# Mutations in a minibinder against a bacterial carbonic anhydrase

Target, a carbonic anhydrase from the Terrabacteria group: MIERAQKALDILLEGNERFTKGESTVSNRCVETLKAHKDGQSPIACIVTCSDSRVIPEMIFDKGFGELFVVRCAGAVIGENILESVEYAVDHLKVPLVMVLSHDDCGVMKAAKAMYPKEPDHLQLLIRSVYEIIDSETECYNELARDYTLTKKRKLLKRSAILRQAHSEGKFEIVRGYLSFEDGKVSILN

Starting binder, 63 residues: MATPEELDRMTANELADYLYANPDAIGEVTDDPDFIRFLIRKHRRRHGRLSPEQRAAFERALQ

The predicted pose of the binder on its target:
Amino acid sequence: MIERAQKALDILLEGNERFTKGESTVSNRCVETLKAHKDGQSPIACIVTCSDSRVIPEMIFDKGFGELFVVRCAGAVIGENILESVEYAVDHLKVPLVMVLSHDDCGVMKAAKAMYPKEPDHLQLLIRSVYEIIDSETECYNELARDYTLTKKRKLLKRSAILRQAHSEGKFEIVRGYLSFEDGKVSILN
Amino acid sequence: MATPEELDRMTANELADYLYANPDAIGEVTDDPDFIRFLIRKHRRRHGRLSPEQRAAFERALQ
């Protein structure tokens, strides 16, 4: 992993450690911090994650205004809007790290598992995206959520020449993260 | 034989089934070792043990 990306990852995991211990930093979320960024932003990472109300990147990584570039939607399904947002973070904002973050008890994963093997309606885009990897051997929707981060990483690199080029040039790294609701800890997946 | 564009549109389940019959295509599918290991896991769950030909192809892609 490139040095800038490793430093960013270390900062995120240190912030997550503070969060899990109840040692979160209050001052990084005040209006004074926002004012300090009024002329621009230099986030250390782009977080691609679910809109689940329990998954709040700034809280779980103990970060404040200007520190993270967050891309959220239900199930964090990689569509064109997410793809262009990640391109902006990498190509314009020069973030060294993109984290694809999944989590426990994801409603989209549960819905897909409950529906399988019945075919989803064509308008159920979120469930249809999960059906790309669900099969008869899928026993746990939390395991499904972890595996689904692999397809998101693949889509980012296959569907964006900008991201593919920047990645091949060593300008950023993609990591896969998983948030446990048991203790609030984020693990890095391999 | 699927084209590169067709491979890029396949789901993980479709790729696992395609590579069962066409293991030499793995290098055109991905160069990400984590995704290759994921596809090996899906293969074992869906099709059982890798044949010697399939194993050799996947091992070459992991190098």

The site is a mostly helical surface of the target. One stretch runs from E132 and I133 into a loop carrying I134, D135 and E137. A nearby helix presents D147, L150, K153, R154 and K158, with R176 and the terminal N190 off to one side. The binder meets this surface mainly through helix 4 and the start of helix 2. Throughout, residues numbered above 100 belong to the target, and all others to the binder.

All structures and binding effects here are computed rather than measured, so they may be mistaken. Each design is made from the running best and compared with it.

## D8S+F38L

D8, in binder helix 1, forms a salt bridge with target K158. F38, in helix 4, rests against I133, D147 and L150. The D8S+F38L variant is predicted to underperform the running best, which remains the starting binder.

No reliable bound structure emerges. Serine gives up a charge and leucine is smaller than phenylalanine, but the pair does not reveal which change matters.

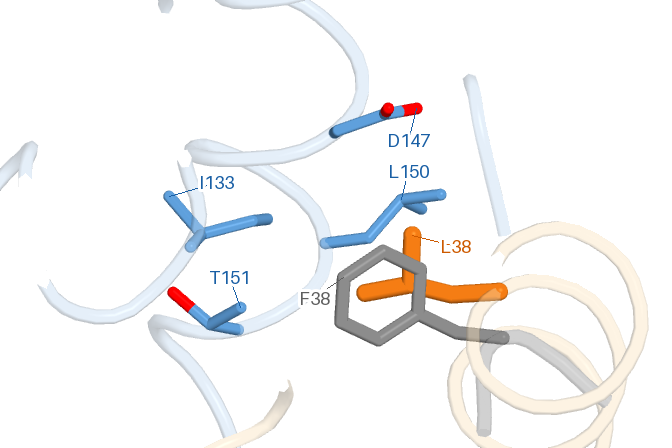
F38L beside target I133, D147, L150 and T151, with the old side chain gray, the new one orange and target residues blue. Each close-up shows one of several predicted models, with close polar atoms joined by dashes; the text goes by what most predictions agree on, which may be fewer bonds.

## A12D

A12 sits at the start of helix 2, against target I133. If A12D were made, binding would probably be greatly improved, and this design becomes the running best.

D12 keeps the I133 contact, reaches T151, forms a salt bridge with K155 and makes a backbone hydrogen bond with E132. Pairing with the lysine likely outweighs the nearby negative charge of E132. The interface also shifts: binder D32 trades K153 for R176, F35 moves from L150 to T151, and V29 loses its hydrogen bond to R154.

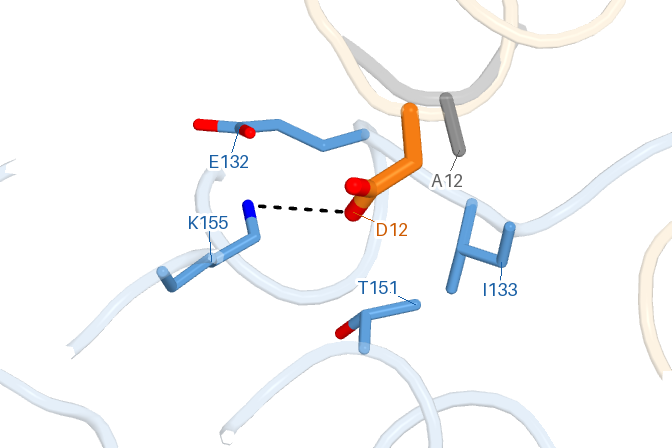
A12D with target E132, I133, T151 and K155.

## K42R

K42, in helix 4, lies against target I133, hydrogen bonds to its backbone and forms a salt bridge with D135. K42R is predicted to produce much looser binding than the running best and is dropped.

The complex cannot be modelled with confidence. Arginine keeps the charge, so its broader tip may fit poorly where lysine's compact amine serves both partners.

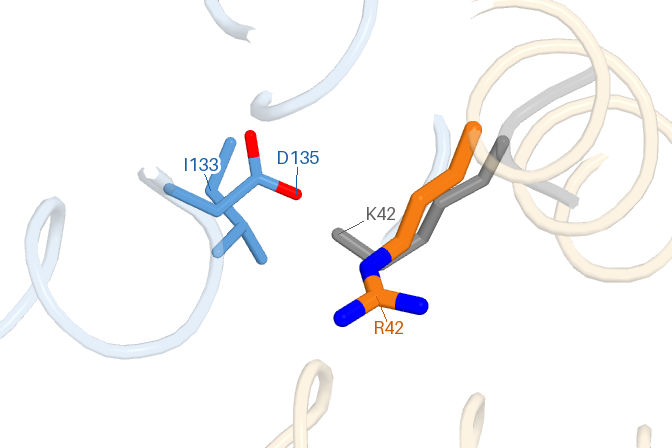
K42R with target I133 and D135.

## F35D

F35, in helix 4, lies against target T151 and R154. For the binder carrying F35D, the predicted association is strongly disfavored relative to the running best, so F35 stays.

No dependable binding mode is found. Aspartate might seem a natural partner for R154, but it probably cannot replace the broad packing surface of a ring.

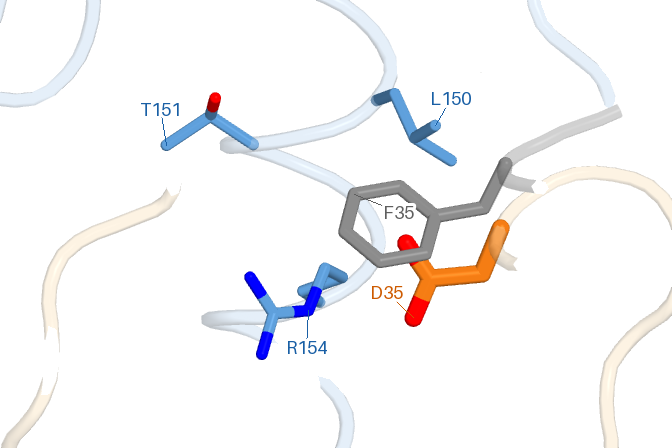
F35D with target L150, T151 and R154.

## D34E+F38L

D34, early in helix 4, forms a salt bridge with target R176 and touches N190. F38 contacts I133, D147 and L150. The computed result for D34E+F38L is tighter binding, and both mutations are carried forward.

E34 keeps the N190 contact but loses the salt bridge, while L38 sits against D147 and L150. Further along the helix, R41 replaces R45 as the partner of D147, and R45 settles against E137. A small resettling of helix 4 may account for the gain, though neither mutation can be credited alone. F38L also appeared in the unfavorable pairing with D8S, so its effect has to be read in context.

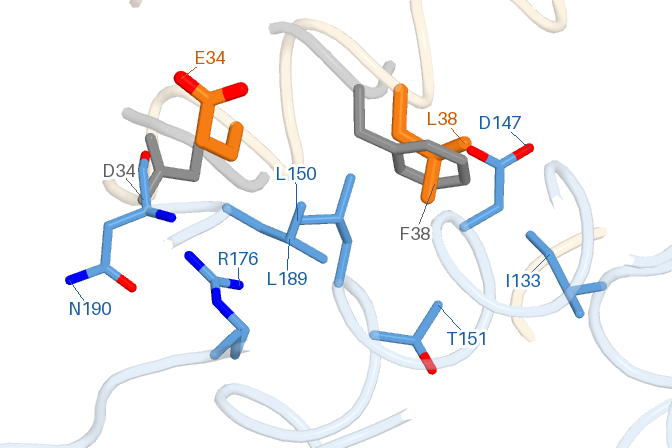
D34E+F38L with target I133, D147, L150, T151, R176, L189 and N190.

## N13F

N13, in helix 2, touches target I133 and hydrogen bonds through its side chain to the backbone of E132 and I134. Its own backbone also bonds to E132. Were the binder to take on N13F, the predicted result would be a large loss of binding, so the running best stands.

F13 keeps the backbone bond and spreads over I133, I134 and D135. The ring cannot replace the amide's hydrogen bonds, which likely matter more than the added packing.

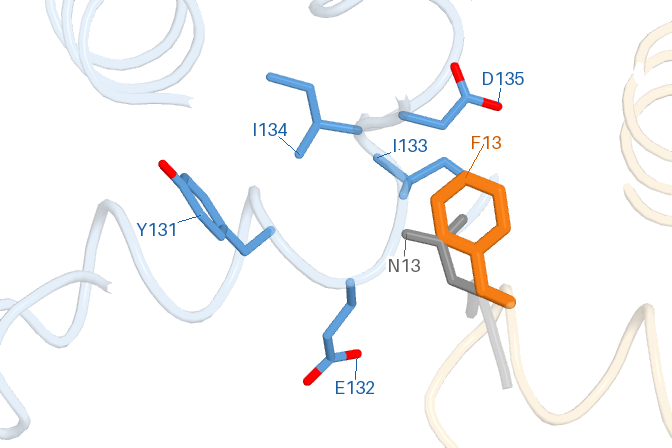
N13F with target Y131, E132, I133, I134 and D135.

## D32H

D32, in the loop before helix 4, forms a salt bridge with target R176. The D32H variant is predicted to fall far short of the running best and is set aside.

Its position on the target is uncertain. Histidine is bulkier and lacks the negative charge, so the lost pairing with R176 is a plausible cause.

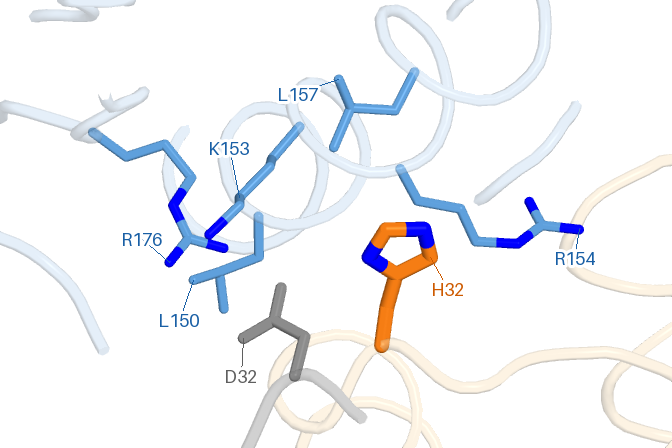
D32H with target L150, K153, R154, L157 and R176.

## N13R

N13 touches target I133 and bonds to the backbone of E132 and I134. If N13R were made, binding would probably be severely compromised, and N13 is retained.

R13 hydrogen bonds to the backbone of Y131 and I134, but loses the side-chain bond to E132 and the packing on I133. Its neighbor D12 also loses its I133 contact and its backbone bond to E132. Hydrogen bonding alone seems insufficient here, as the long side chain apparently disturbs a close fit.

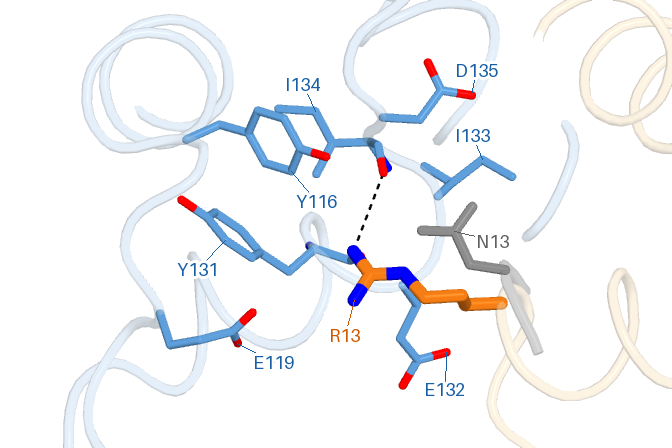
N13R with target Y116, E119, Y131, E132, I133, I134 and D135.

## F35Y

The ring of F35 rests on target T151 and R154. Compared with the running best, F35Y produces tighter predicted binding and is carried forward.

Y35 touches the same residues, while the backbone hydrogen bond to R154 passes from binder L7 to V29. Together with F35D, this suggests the position suits an aromatic ring. The hydroxyl has no evident partner, so the contacts do not explain the gain.

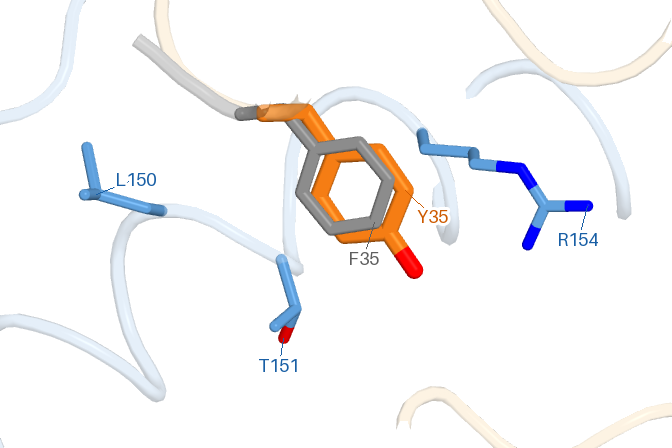
F35Y with target L150, T151 and R154.

## F58Y

F58, in helix 5, has no consistent contact with the target. For the binder carrying F58Y, the predicted association is about on par with the running best, which stays in place.

Y58 likewise stays clear of the target. Binder L7 regains its hydrogen bond to R154, with no apparent benefit. A conservative change away from the interface probably has little to act on.

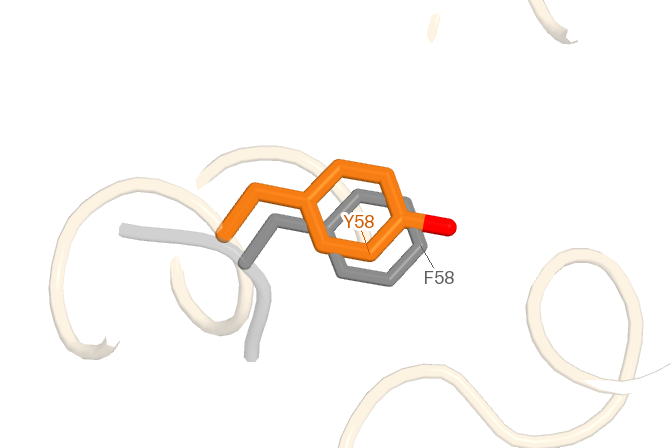
F58Y, with no target residue close enough to be drawn.

## R41I+R45H

Both arginines sit in helix 4. R41 forms a salt bridge with target D147, while R45 pairs with E143 and lies against E137. The computed result for R41I+R45H is much weaker binding, and neither mutation is kept.

No convincing complex is obtained. Removing positive charge opposite this acidic patch is the likely cause, although the share of each mutation is unknown.

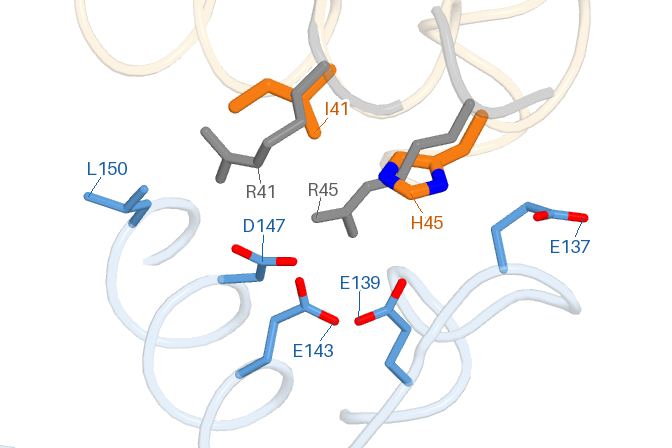
R41I+R45H laid onto the earlier design's pose, with target E137, E139, E143, D147 and L150.

## V29Q

V29, in helix 3, hydrogen bonds through its backbone to target R154. Were the binder to take on V29Q, the expected result would be a loss of binding, so V29 remains.

Q29 makes the same bond, and the contacts do not account for the decline. Valine may help the binder's own packing, but that is conjecture.

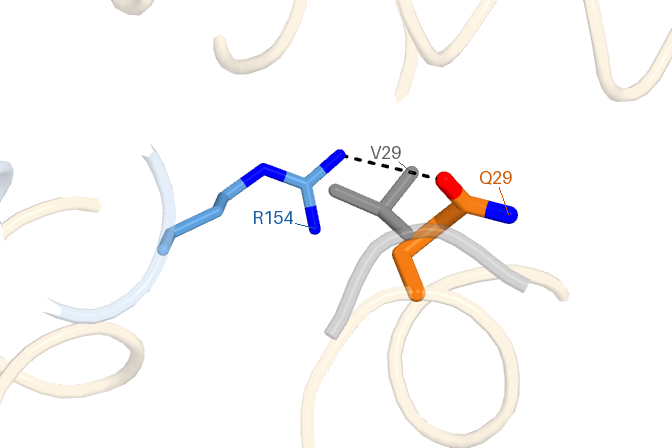
V29Q with target R154.

## L38N

In the running best, L38 lies against target I133, D147 and L150. The L38N variant is predicted to underperform by a wide margin and is not kept.

The model gives no trustworthy placement. Asparagine is close to leucine in size but polar, so it probably suits the hydrophobic surface of I133 and L150 poorly.

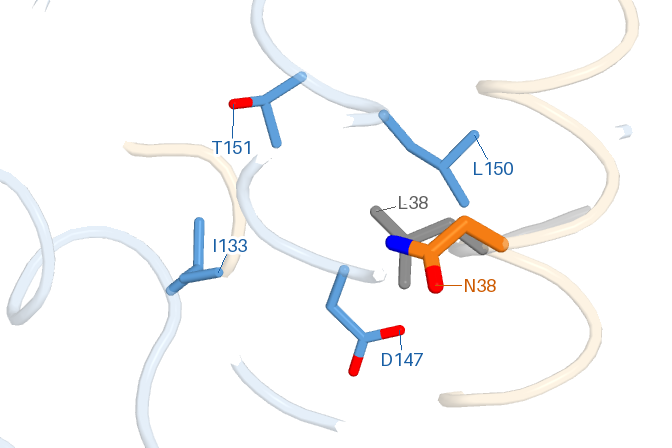
L38N with target I133, D147, L150 and T151.

## E34R+K42L

E34 touches target R176 and N190, while K42 engages I133 and D135. If E34R+K42L were made, binding would probably be badly compromised, and the running best is unchanged.

The bound arrangement is unresolved. R34 would put positive charge beside R176, and L42 could neither pair with D135 nor bond to the I133 backbone through its side chain. Either could be responsible.

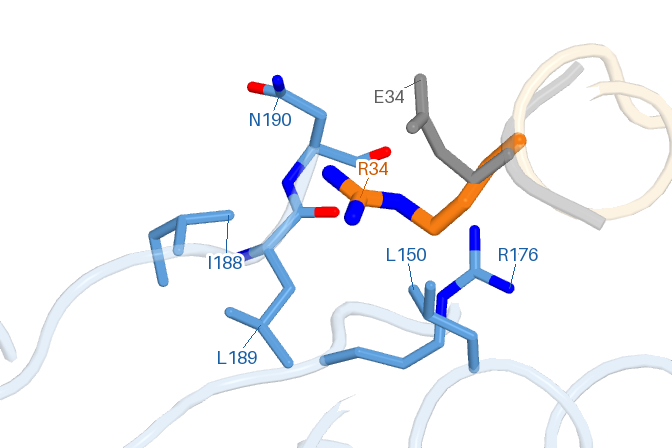
E34R laid onto the earlier design's pose, with target L150, R176, I188, L189 and N190.

## N13L

The amide of N13 bonds to the target backbone at E132 and I134. N13L produces looser predicted binding than the running best and is dropped.

L13 keeps the backbone bond to E132 and touches I133 and D135, but has no side-chain hydrogen bonds. The predicted loss is smaller than with phenylalanine or arginine, perhaps because leucine is nearer asparagine's size. None of these replacements reproduces the amide's bonds to both E132 and I134.

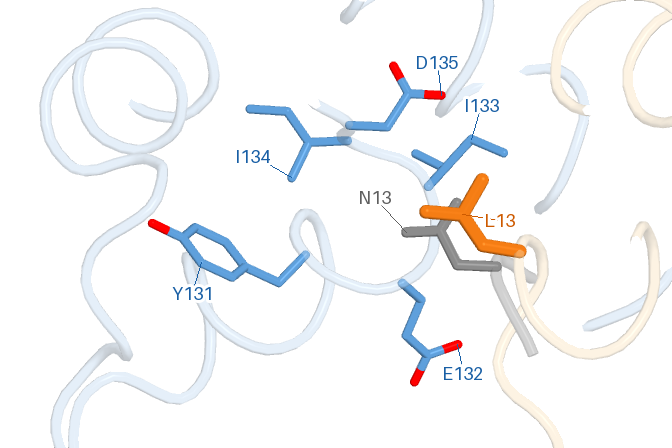
N13L with target Y131, E132, I133, I134 and D135.

## The resulting design

The best design overall carries A12D+D34E+F35Y+F38L. It has a confidently modelled interface and is predicted to bind far better than the starting binder.

Final sequence: MATPEELDRMTDNELADYLYANPDAIGEVTDDPEYIRLLIRKHRRRHGRLSPEQRAAFERALQ

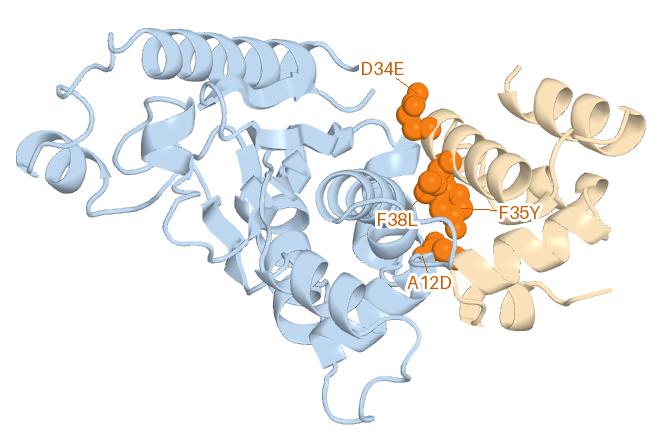
The whole final complex, with the target pale blue, the binder pale orange and side chains that differ from the start as orange spheres.

## What this target wants from a binder

The predictions favor a small hydrophobic center surrounded by matched charges. At the center, binder position 38 suits a nonpolar side chain such as leucine against target I133 and L150. Position 35 suits an aromatic ring against T151 and R154, with tyrosine preferred to phenylalanine.

Acidic residues are favored toward the target's basic side: D12 opposite K155, the largest predicted gain, and D32 opposite R176, with E34 alongside. Basic residues are favored toward its acidic side: K42 opposite D135, and R41 and R45, tested only together, opposite D147 and E143. Position 13 does best with asparagine, whose compact amide matches the exposed target backbone.

The predictions argue against small polar residues at 35 or 38, larger or nonpolar ones at 13, and removing the paired charges. Even arginine for lysine at 42 is disfavored, as is glutamine at 29, though the reason there is unclear.